Q: Two sequences are on the table: spermidine N(1)-acetyltransferase from a bacterium, and an 80-residue minibinder against it.
Target: MLVNLEQKKYGIRPMIRDDLRMVLNWRNHPDIRQYMYTNHEISLDEHIIWFEKESINDKKKLLIFEENNIPVGFVNFTRSSTTLPVEWGFYIAPDARKGTGRALGKHALDYAFSTLGTHKVMGYVIASNVRSLQFHEKLGFQREGILRDQYFDGTHYEAVICLGLLKNEWNN
Starting binder: MKVNFSKEELKTLKKIIKSFFEEYIKKKKKKSGDYNYDYSRGYALAWTAIDYFKGELDYEELSERNKEYVEKILKEFKKQ

Predicted complex (target, then binder):
């Protein structure tokens, strides 16, 4: 079995049907699920329906981030029109090595600004998700607004923080 | 605490890590499905150890599993 222990090489590819169980496993992990808008574990049937709908949606890009050909993260981009900002969302495989998140962020933003050709990337982060807020700031996102009581976790309302990054602010 | 190994010592450590990775993967049964969680976990253990020995991570940053793995590698390295 050949493994690359000399260099970390990264790639982004379309999500395919064979990725469904892997991505579902990541999505349902407690460390990831706690900051998602849905409160329940996602069933395989729900996940399949979602994928079949979104994979043919020309306003969506469902992507897998890889390190040395190993899937280590999920990225999605949503764009209402070519002149509007692209919204991004992502999560990392729970057992990925330290540093995988920053590598994903760098390569996903390169993809957004070059391959998708967007002028601006937006992120929307639940206010209690301090790790994600710090992550966006380290990548150069600017806080652009607060959507008060935008998220309800079943017990409490929380704000959602709006974060933006312009193409000319992204220097790789 | 960060370590400071020479280039030659890092070569030896990487050989040990590769051997441990190959042994780890051999012990695991092939699972149904398209994603090999054991391969991915072994990969993450190996690269975290490499990053630690290169001085890019502090020992205190390592999970308990990663600390155990690094200590096992170090024990083998001291036999060289």
């Amino acid at each position: 079995m050949l493994v690359n222990l000399e260099q970390k090489k990264y790639g982004i590819r379309p999500m395919i049907r064979d990725d469904l169980r892997m991505v579902l496993n990541w999505r349902n992990h407690p460390d990831i699920r706690q900051y998602m808008y849905t409160n329940h574990e996602i069933s395989l049937d729900e996940h399949i329906i979602w994928f079949e709908k979104e994979s043919i949606n020309d306003k969506k890009k469902l992507l897998i981030f890889e390190e040395n050909n190993i899937p280590v993260g999920f990225v999605n981009f949503t764009r209402s029109s070519t002149t509007l900002p692209v919204e991004w969302g992502f999560y990392i495989a729970p057992d990925a090595r330290k540093g995988t998140g920053r590598a994903l962020g760098k390569h996903a933003l390169d993809y957004a600004f070059s391959t998708l050709g967007t002028h601006k990337v937006m992120g929307y982060v639940i206010a209690s998700n301090v790790r994600s807020l710090q992550f966006h700031e380290k990548l150069g996102f600017q806080r652009e607004g607060i959507l008060r009581d935008q998220y309800f976790d079943g017990t409490h309302y929380e704000a959602v923080i709006c974060l933006g990054l312009l193409k000319n602010e992204w220097n790789n | 605490m960060k370590v400071n190994f020479s280039k030659e010592e890092l070569k030896t450590l990487k050989k040990i890590i590769k051997s441990f990775f190959e042994e780890y993967i051999k012990k695991k049964k092939k699972k149904s499905g398209d994603y090999n969680y054991d391969y991915s976990r072994g990969y993450a253990l190996a690269w975290t150890a490499i990053d630690y020995f290169k001085g890019e991570l502090d020992y205190e940053e390592l999970s308990e599993r990663n600390k155990e793995y690094v200590e096992k590698i170090l024990k083998e390295f001291k036999k060289q």
Which part of the target does the binder face?

A: The site combines the target's first eight residues (M1 to K8), M22 and N25 on a helix, the stretch E67, N68, I70 and P71, and the loop from A93 to K98. It mixes greasy residues (L5, I70, P71) with charged ones (E6, K8, D95, R97, K98). The binder's first two helices and the loop after them face it. Nothing here was measured in a lab: the structures are computed, and each effect is read from how a structure prediction model rates the interface. The starting design is the working design until a round beats it.

Q: The first round is I17->R/K18->F/S40->V/A44->M. On the binder's helix 1, K18 lies against the target's L5 and I17 just reaches it. On helix 2, A44 rests on R97 and S40 grazes I70. Would one anticipate weaker binding than the working design's?

A: Yes, much weaker binding is predicted, so none of the four is kept. The model no longer places the binder reliably, leaving no new contacts to read. One possible reason is that R17 brings a charge beside greasy L5, but the four changes can't be separated.

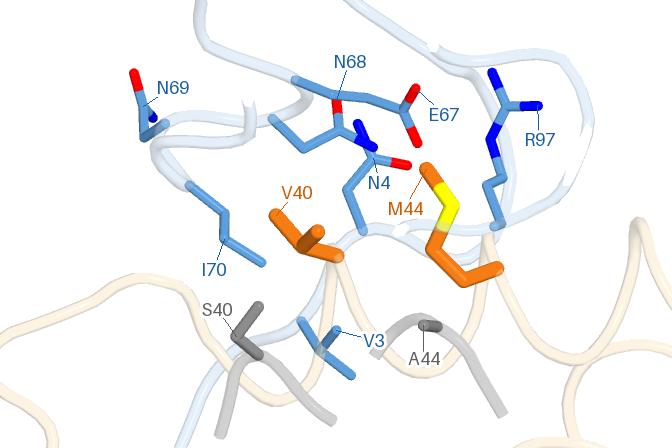
Close-up of A44->M and S40->V laid onto the earlier design's pose, with the old side chains gray, the new ones orange and the target's V3, N4, E67, N68, N69, I70 and R97 blue. Throughout, dashed lines are the polar contacts of just the one model drawn; a bond that most other predictions lack is treated as absent in the text.

Q: Next is I17->A/E61->H. I17 is the helix 1 residue near the target's L5; E61, in the loop after helix 2, sits against K98. Does this pair make the binder stick better?

A: No, it is predicted to make binding far worse, and the working design stands. The new side chains have no dependable placement. Histidine lacks glutamate's full negative charge, which probably suited positive K98, though I17->A may share the blame.

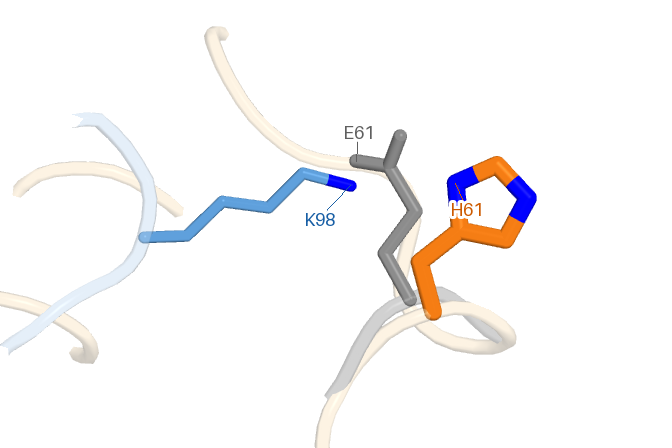
Close-up of E61->H laid onto the earlier design's pose, with the target's K98.

Q: Then K14->L/Y39->I/L57->V/E61->A. The binder's K14 forms a salt bridge with the target's E6, Y39 covers M1 and I70, and L57 and E61 both meet K98. Does this variant hold on more tightly?

A: Seemingly not; its grip is predicted to loosen badly, and all four are dropped. No trustworthy interface remains to inspect. K14->L and E61->A each remove a charge that faced an opposite one, a likely but unproven part of the loss.

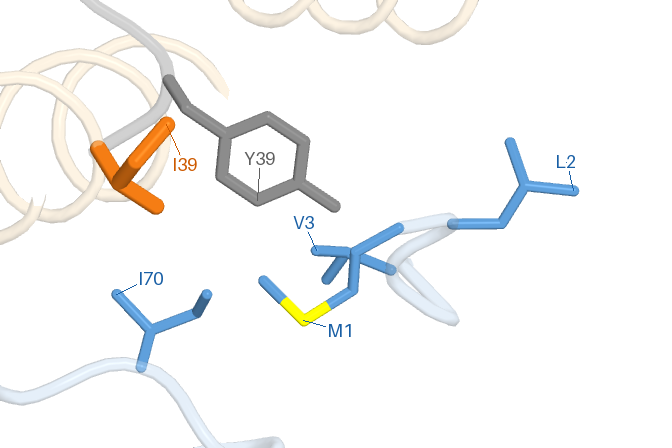
Close-up of Y39->I with the target's M1, L2, V3 and I70.

Q: Next, R41->N/Y43->N/I50->M/E61->Q. On helix 2, R41 has a salt bridge with the target's D95, and I50 lies on L5. Y43 covers V3, E67, N68 and I70 and hydrogen-bonds to E67 and N68. E61 is the loop residue at K98. Might this bind more poorly?

A: Yes, much poorer binding is expected, and the working design is unchanged. The model can't settle on a pose. Asparagine is smaller than tyrosine and has no ring, so N43 probably covers less of the target, but three other changes came with it.

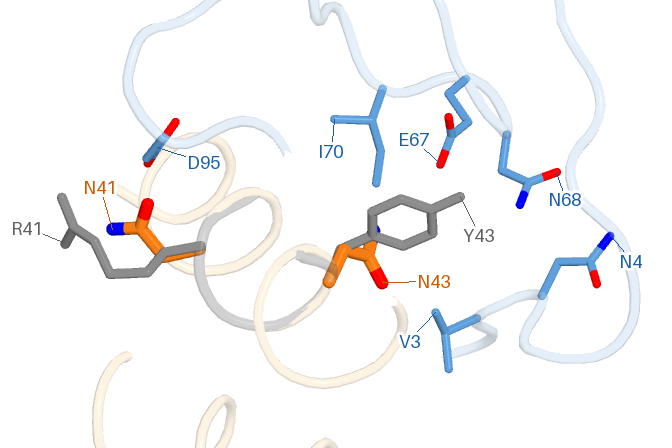
Close-up of Y43->N and R41->N laid onto the earlier design's pose, with the target's V3, N4, E67, N68, I70 and D95.

Q: What about F21->T/Y43->F/L57->F/E61->V? F21, on helix 1, sits on the target's V3; Y43 has the contacts just described; L57 and E61 flank K98. Would weaker binding be anticipated?

A: Yes, considerably weaker binding is predicted, and nothing carries forward. Again the contacts can't be read. Phenylalanine keeps the ring at 43 but has no hydroxyl, so the hydrogen bonds to E67 and N68 can't form; that may contribute.

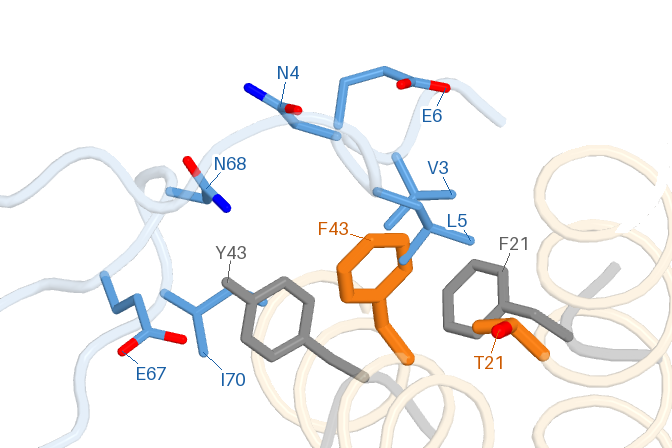
Close-up of Y43->F and F21->T laid onto the earlier design's pose, with the target's V3, N4, L5, E6, E67, N68 and I70.

Q: Now a pair, Y35->S/I50->S. Y35, early in helix 2, touches the target's M22 and P71 and hydrogen-bonds to P71's backbone. I50 lies on L5. Does the binder stick better with two serines?

A: No, the prediction is a large loss, so both revert. No reliable pose comes back. Serine is small and polar, a probable mismatch for greasy L5 at position 50, though the pair doesn't show which change matters more.

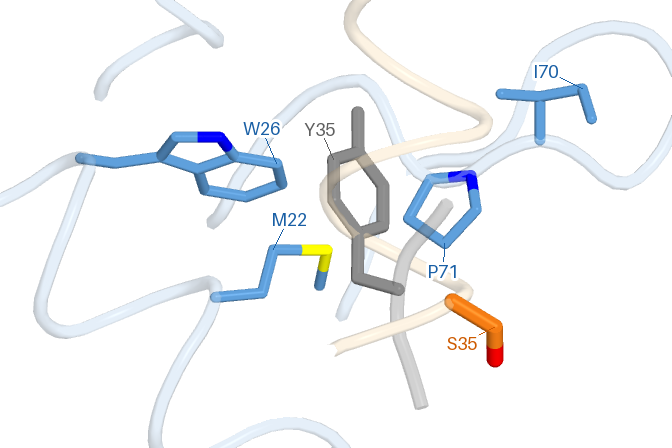
Close-up of Y35->S with the target's M22, W26, I70 and P71.

Q: K14->E/Y35->R/I50->V/D51->N follows. K14 pairs with the target's E6 and D51 with K8, both through salt bridges; Y35 meets M22 and P71, and I50 meets L5. Does this one grip more tightly?

A: Seemingly not; a much looser grip is predicted, and the working design stays. The modelled interface is too uncertain to describe. E14 would set a negative charge against negative E6, a plausible source of trouble among four changes.

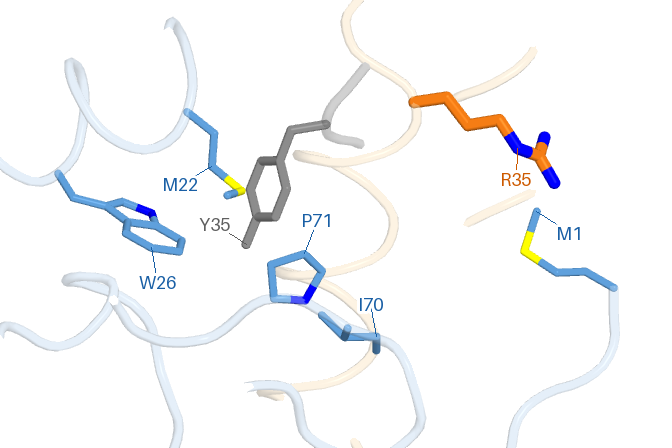
Close-up of Y35->R laid onto the earlier design's pose, with the target's M1, M22, W26, I70 and P71.

Q: Then Y37->M/S40->F/W47->R/E61->S. On helix 2, Y37 touches the target's N25, S40 grazes I70, and W47 spans L5, E6, Q7 and K8 while hydrogen-bonding to N4's backbone. E61 sits at K98. Should poorer binding be expected?

A: Yes, far poorer, by the model's estimate, and all four are discarded. No firm contacts replace the old ones. Arginine lacks tryptophan's broad aromatic surface, so losing that cover at 47 is a reasonable suspect, not a proven one.

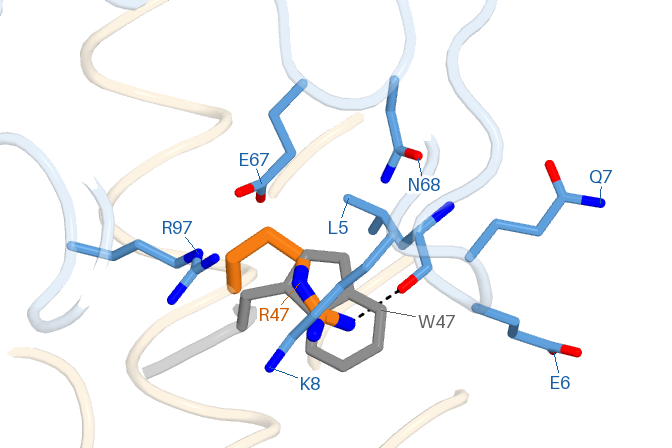
Close-up of W47->R with the target's L5, E6, Q7, K8, E67, N68 and R97.

Q: Next is K14->R/Y35->W/R41->N/W47->K. The old residues pair with the target's E6 (K14) and D95 (R41), touch M22 and P71 (Y35), and span L5 to K8 (W47). Would this variant bind less well?

A: Yes, much less well is the prediction, so the working design holds. The binder's placement is again unresolved. N41 is neutral and can't pair with D95, which may hurt. K14->R keeps its positive charge, but this mixture can't test it fairly.

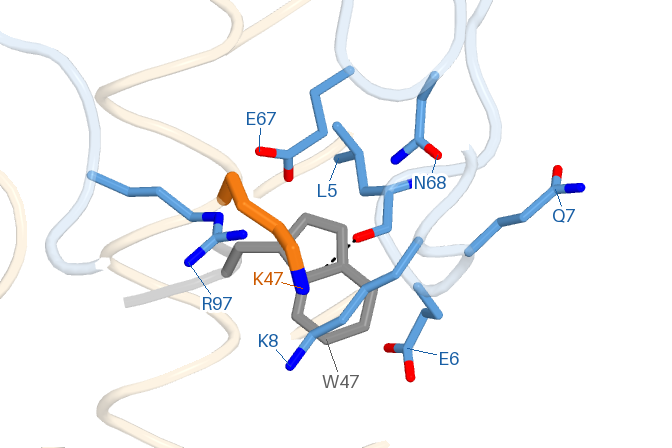
Close-up of W47->K with the target's L5, E6, Q7, K8, E67, N68 and R97.

Q: And K18->M/Y43->N/W47->L/E61->W? K18 lies on the target's L5, Y43 bonds to E67 and N68, W47 spans L5 to K8, and E61 meets K98. Does that improve sticking?

A: No, binding is predicted to become far worse, and none is kept. No usable contacts emerge. Leucine at 47 is still greasy but can't make the side-chain hydrogen bond to N4's backbone, one likely cost among several.

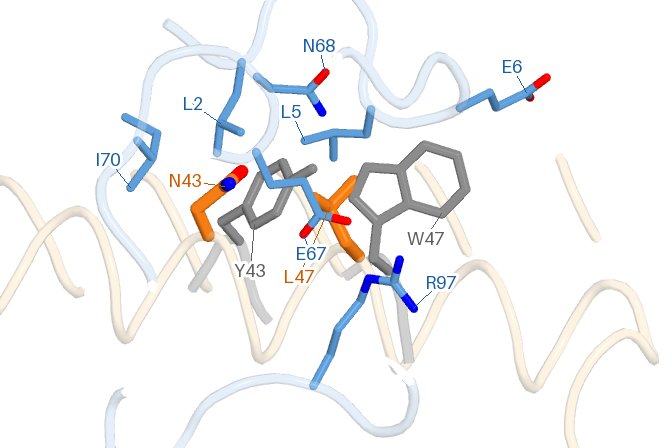
Close-up of W47->L and Y43->N with the target's L2, L5, E6, E67, N68, I70 and R97.

Q: A smaller round: K14->S/E22->M, both on helix 1. K14 has the salt bridge with the target's E6; E22 has no steady contact. Does the grip tighten?

A: Seemingly not; the model expects a much weaker hold, and both are rejected. The pose is unreliable. Uncharged serine can't pair with E6, and since E22 touched nothing, position 14 is the likelier cause, though E22->M isn't cleared.

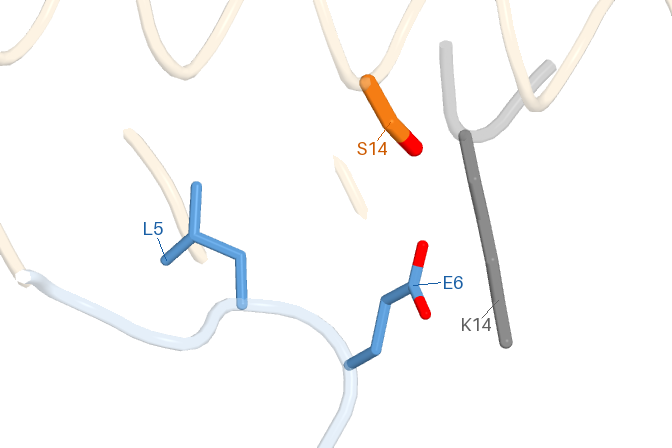
Close-up of K14->S with the target's L5 and E6.

Q: Next, R41->K/T48->D on helix 2. R41 has the salt bridge with the target's D95; T48 only brushes R97. Might this bind more poorly?

A: No; it is predicted to bind better, and both substitutions enter the working design. K41 still lies against D95. D48 now touches R97 and K98 and hydrogen-bonds to K98's backbone, while W47 also reaches R97. Y35 loses its contacts with M22 and P71. A negative side chain beside two positive residues probably helps, but R41->K came along too.

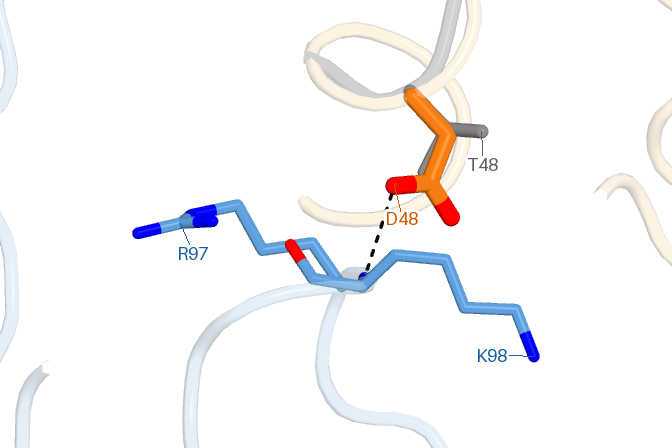
Close-up of T48->D with the target's R97 and K98.

Q: On that new working design, K14->E/D51->F. K14 still pairs with the target's E6, and D51 with K8. Would weaker binding be anticipated?

A: Yes, much weaker binding is predicted, and the two are left out. No dependable pose results. Each change breaks a charge pair, E14 by facing E6 with a like charge and F51 by having none, so either or both could be responsible.

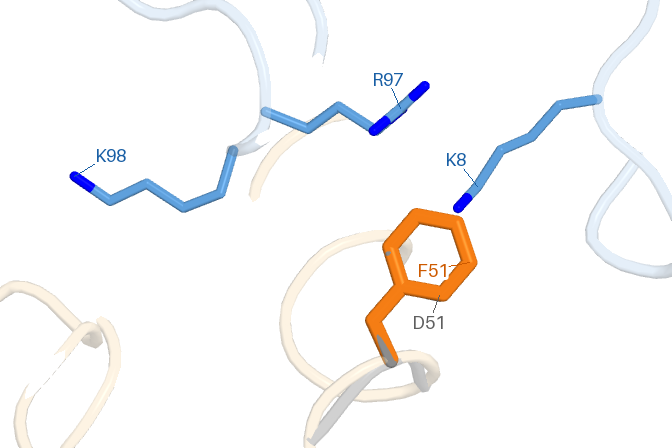
Close-up of D51->F laid onto the earlier design's pose, with the target's K8, R97 and K98.

Q: Then N36->L/S40->I/Y69->F/F77->Y. S40 grazes the target's I70; N36, on helix 2, and Y69 and F77, on helix 3, have no steady contact. Does this make the binder stick better?

A: Yes, improved binding is predicted, and all four are carried forward. L36 now covers M22 and P71, I40 lightly touches I70, P71, D95 and A96, and Y37 regains N25. Greasy leucine against greasy M22 and P71 is a sensible partial explanation. The helix 3 changes still touch nothing, so their share is unknown.

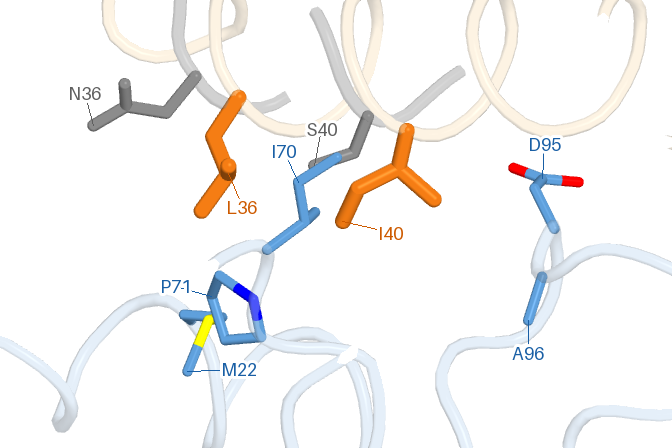
Close-up of S40->I and N36->L with the target's M22, I70, P71, D95 and A96.

Q: Now K29->E/Y35->P/Y37->A/N66->S. Y37 touches the target's M22 and N25; K29, Y35 and N66 touch nothing steadily. Does this variant hold on more tightly?

A: Seemingly yes; tighter binding is predicted, and all four join the working design. None of the new residues contacts the target, and Y37's contacts are gone, so the contacts don't explain the gain.

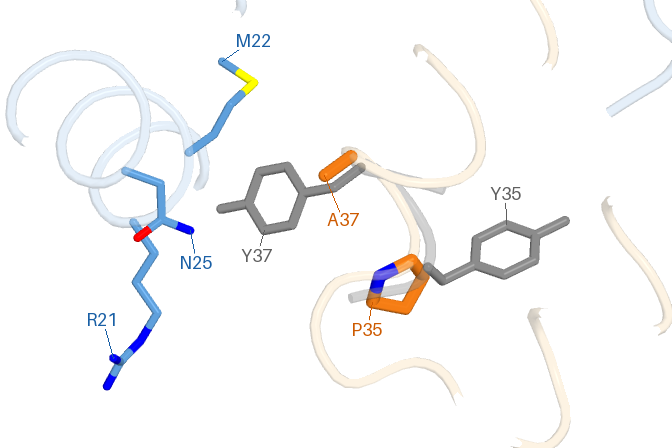
Close-up of Y37->A and Y35->P with the target's R21, M22 and N25.

Q: Where does that leave the working design?

A: This last version is the overall best, predicted to bind far better than the start. It carries ten substitutions, from the three rounds that were kept.
Final binder: MKVNFSKEELKTLKKIIKSFFEEYIKKKEKKSGDPLADYIKGYALAWDAIDYFKGELDYEELSERSKEFVEKILKEYKKQ

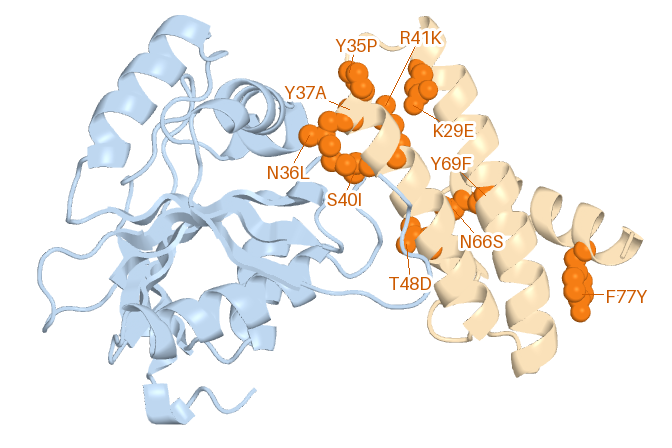
The whole final complex, with the target pale blue, the binder pale orange and the side chains that differ from the start as orange spheres.

Q: What, then, does this target want from a binder?

A: The predictions favor matching its charges. They favor a positive residue at binder position 14 for the target's E6, a negative one at 51 for K8, a positive one at 41 near D95, and aspartate at 48 beside R97 and K98. Between these, W47 supplies broad aromatic cover over L5 to K8 plus a hydrogen bond, and Y43 supplies both a ring and a hydroxyl for E67 and N68. Greasy side chains suit position 50 over L5 and position 36 over M22 and P71.

What to avoid is neutral or reversed charge at 14 and 51, and replacements for W47 or Y43 that lose the ring or the hydrogen bonds. Every replacement tried at those four positions fell far behind, but always alongside other changes, so these are strong hints, not isolated proofs. Replacing E61 also always accompanied a loss, yet it is no longer among the final contacts, so its role is less certain. Positions 35 and 37 seem freer: their tyrosines touched the target at first, yet the best design does without them.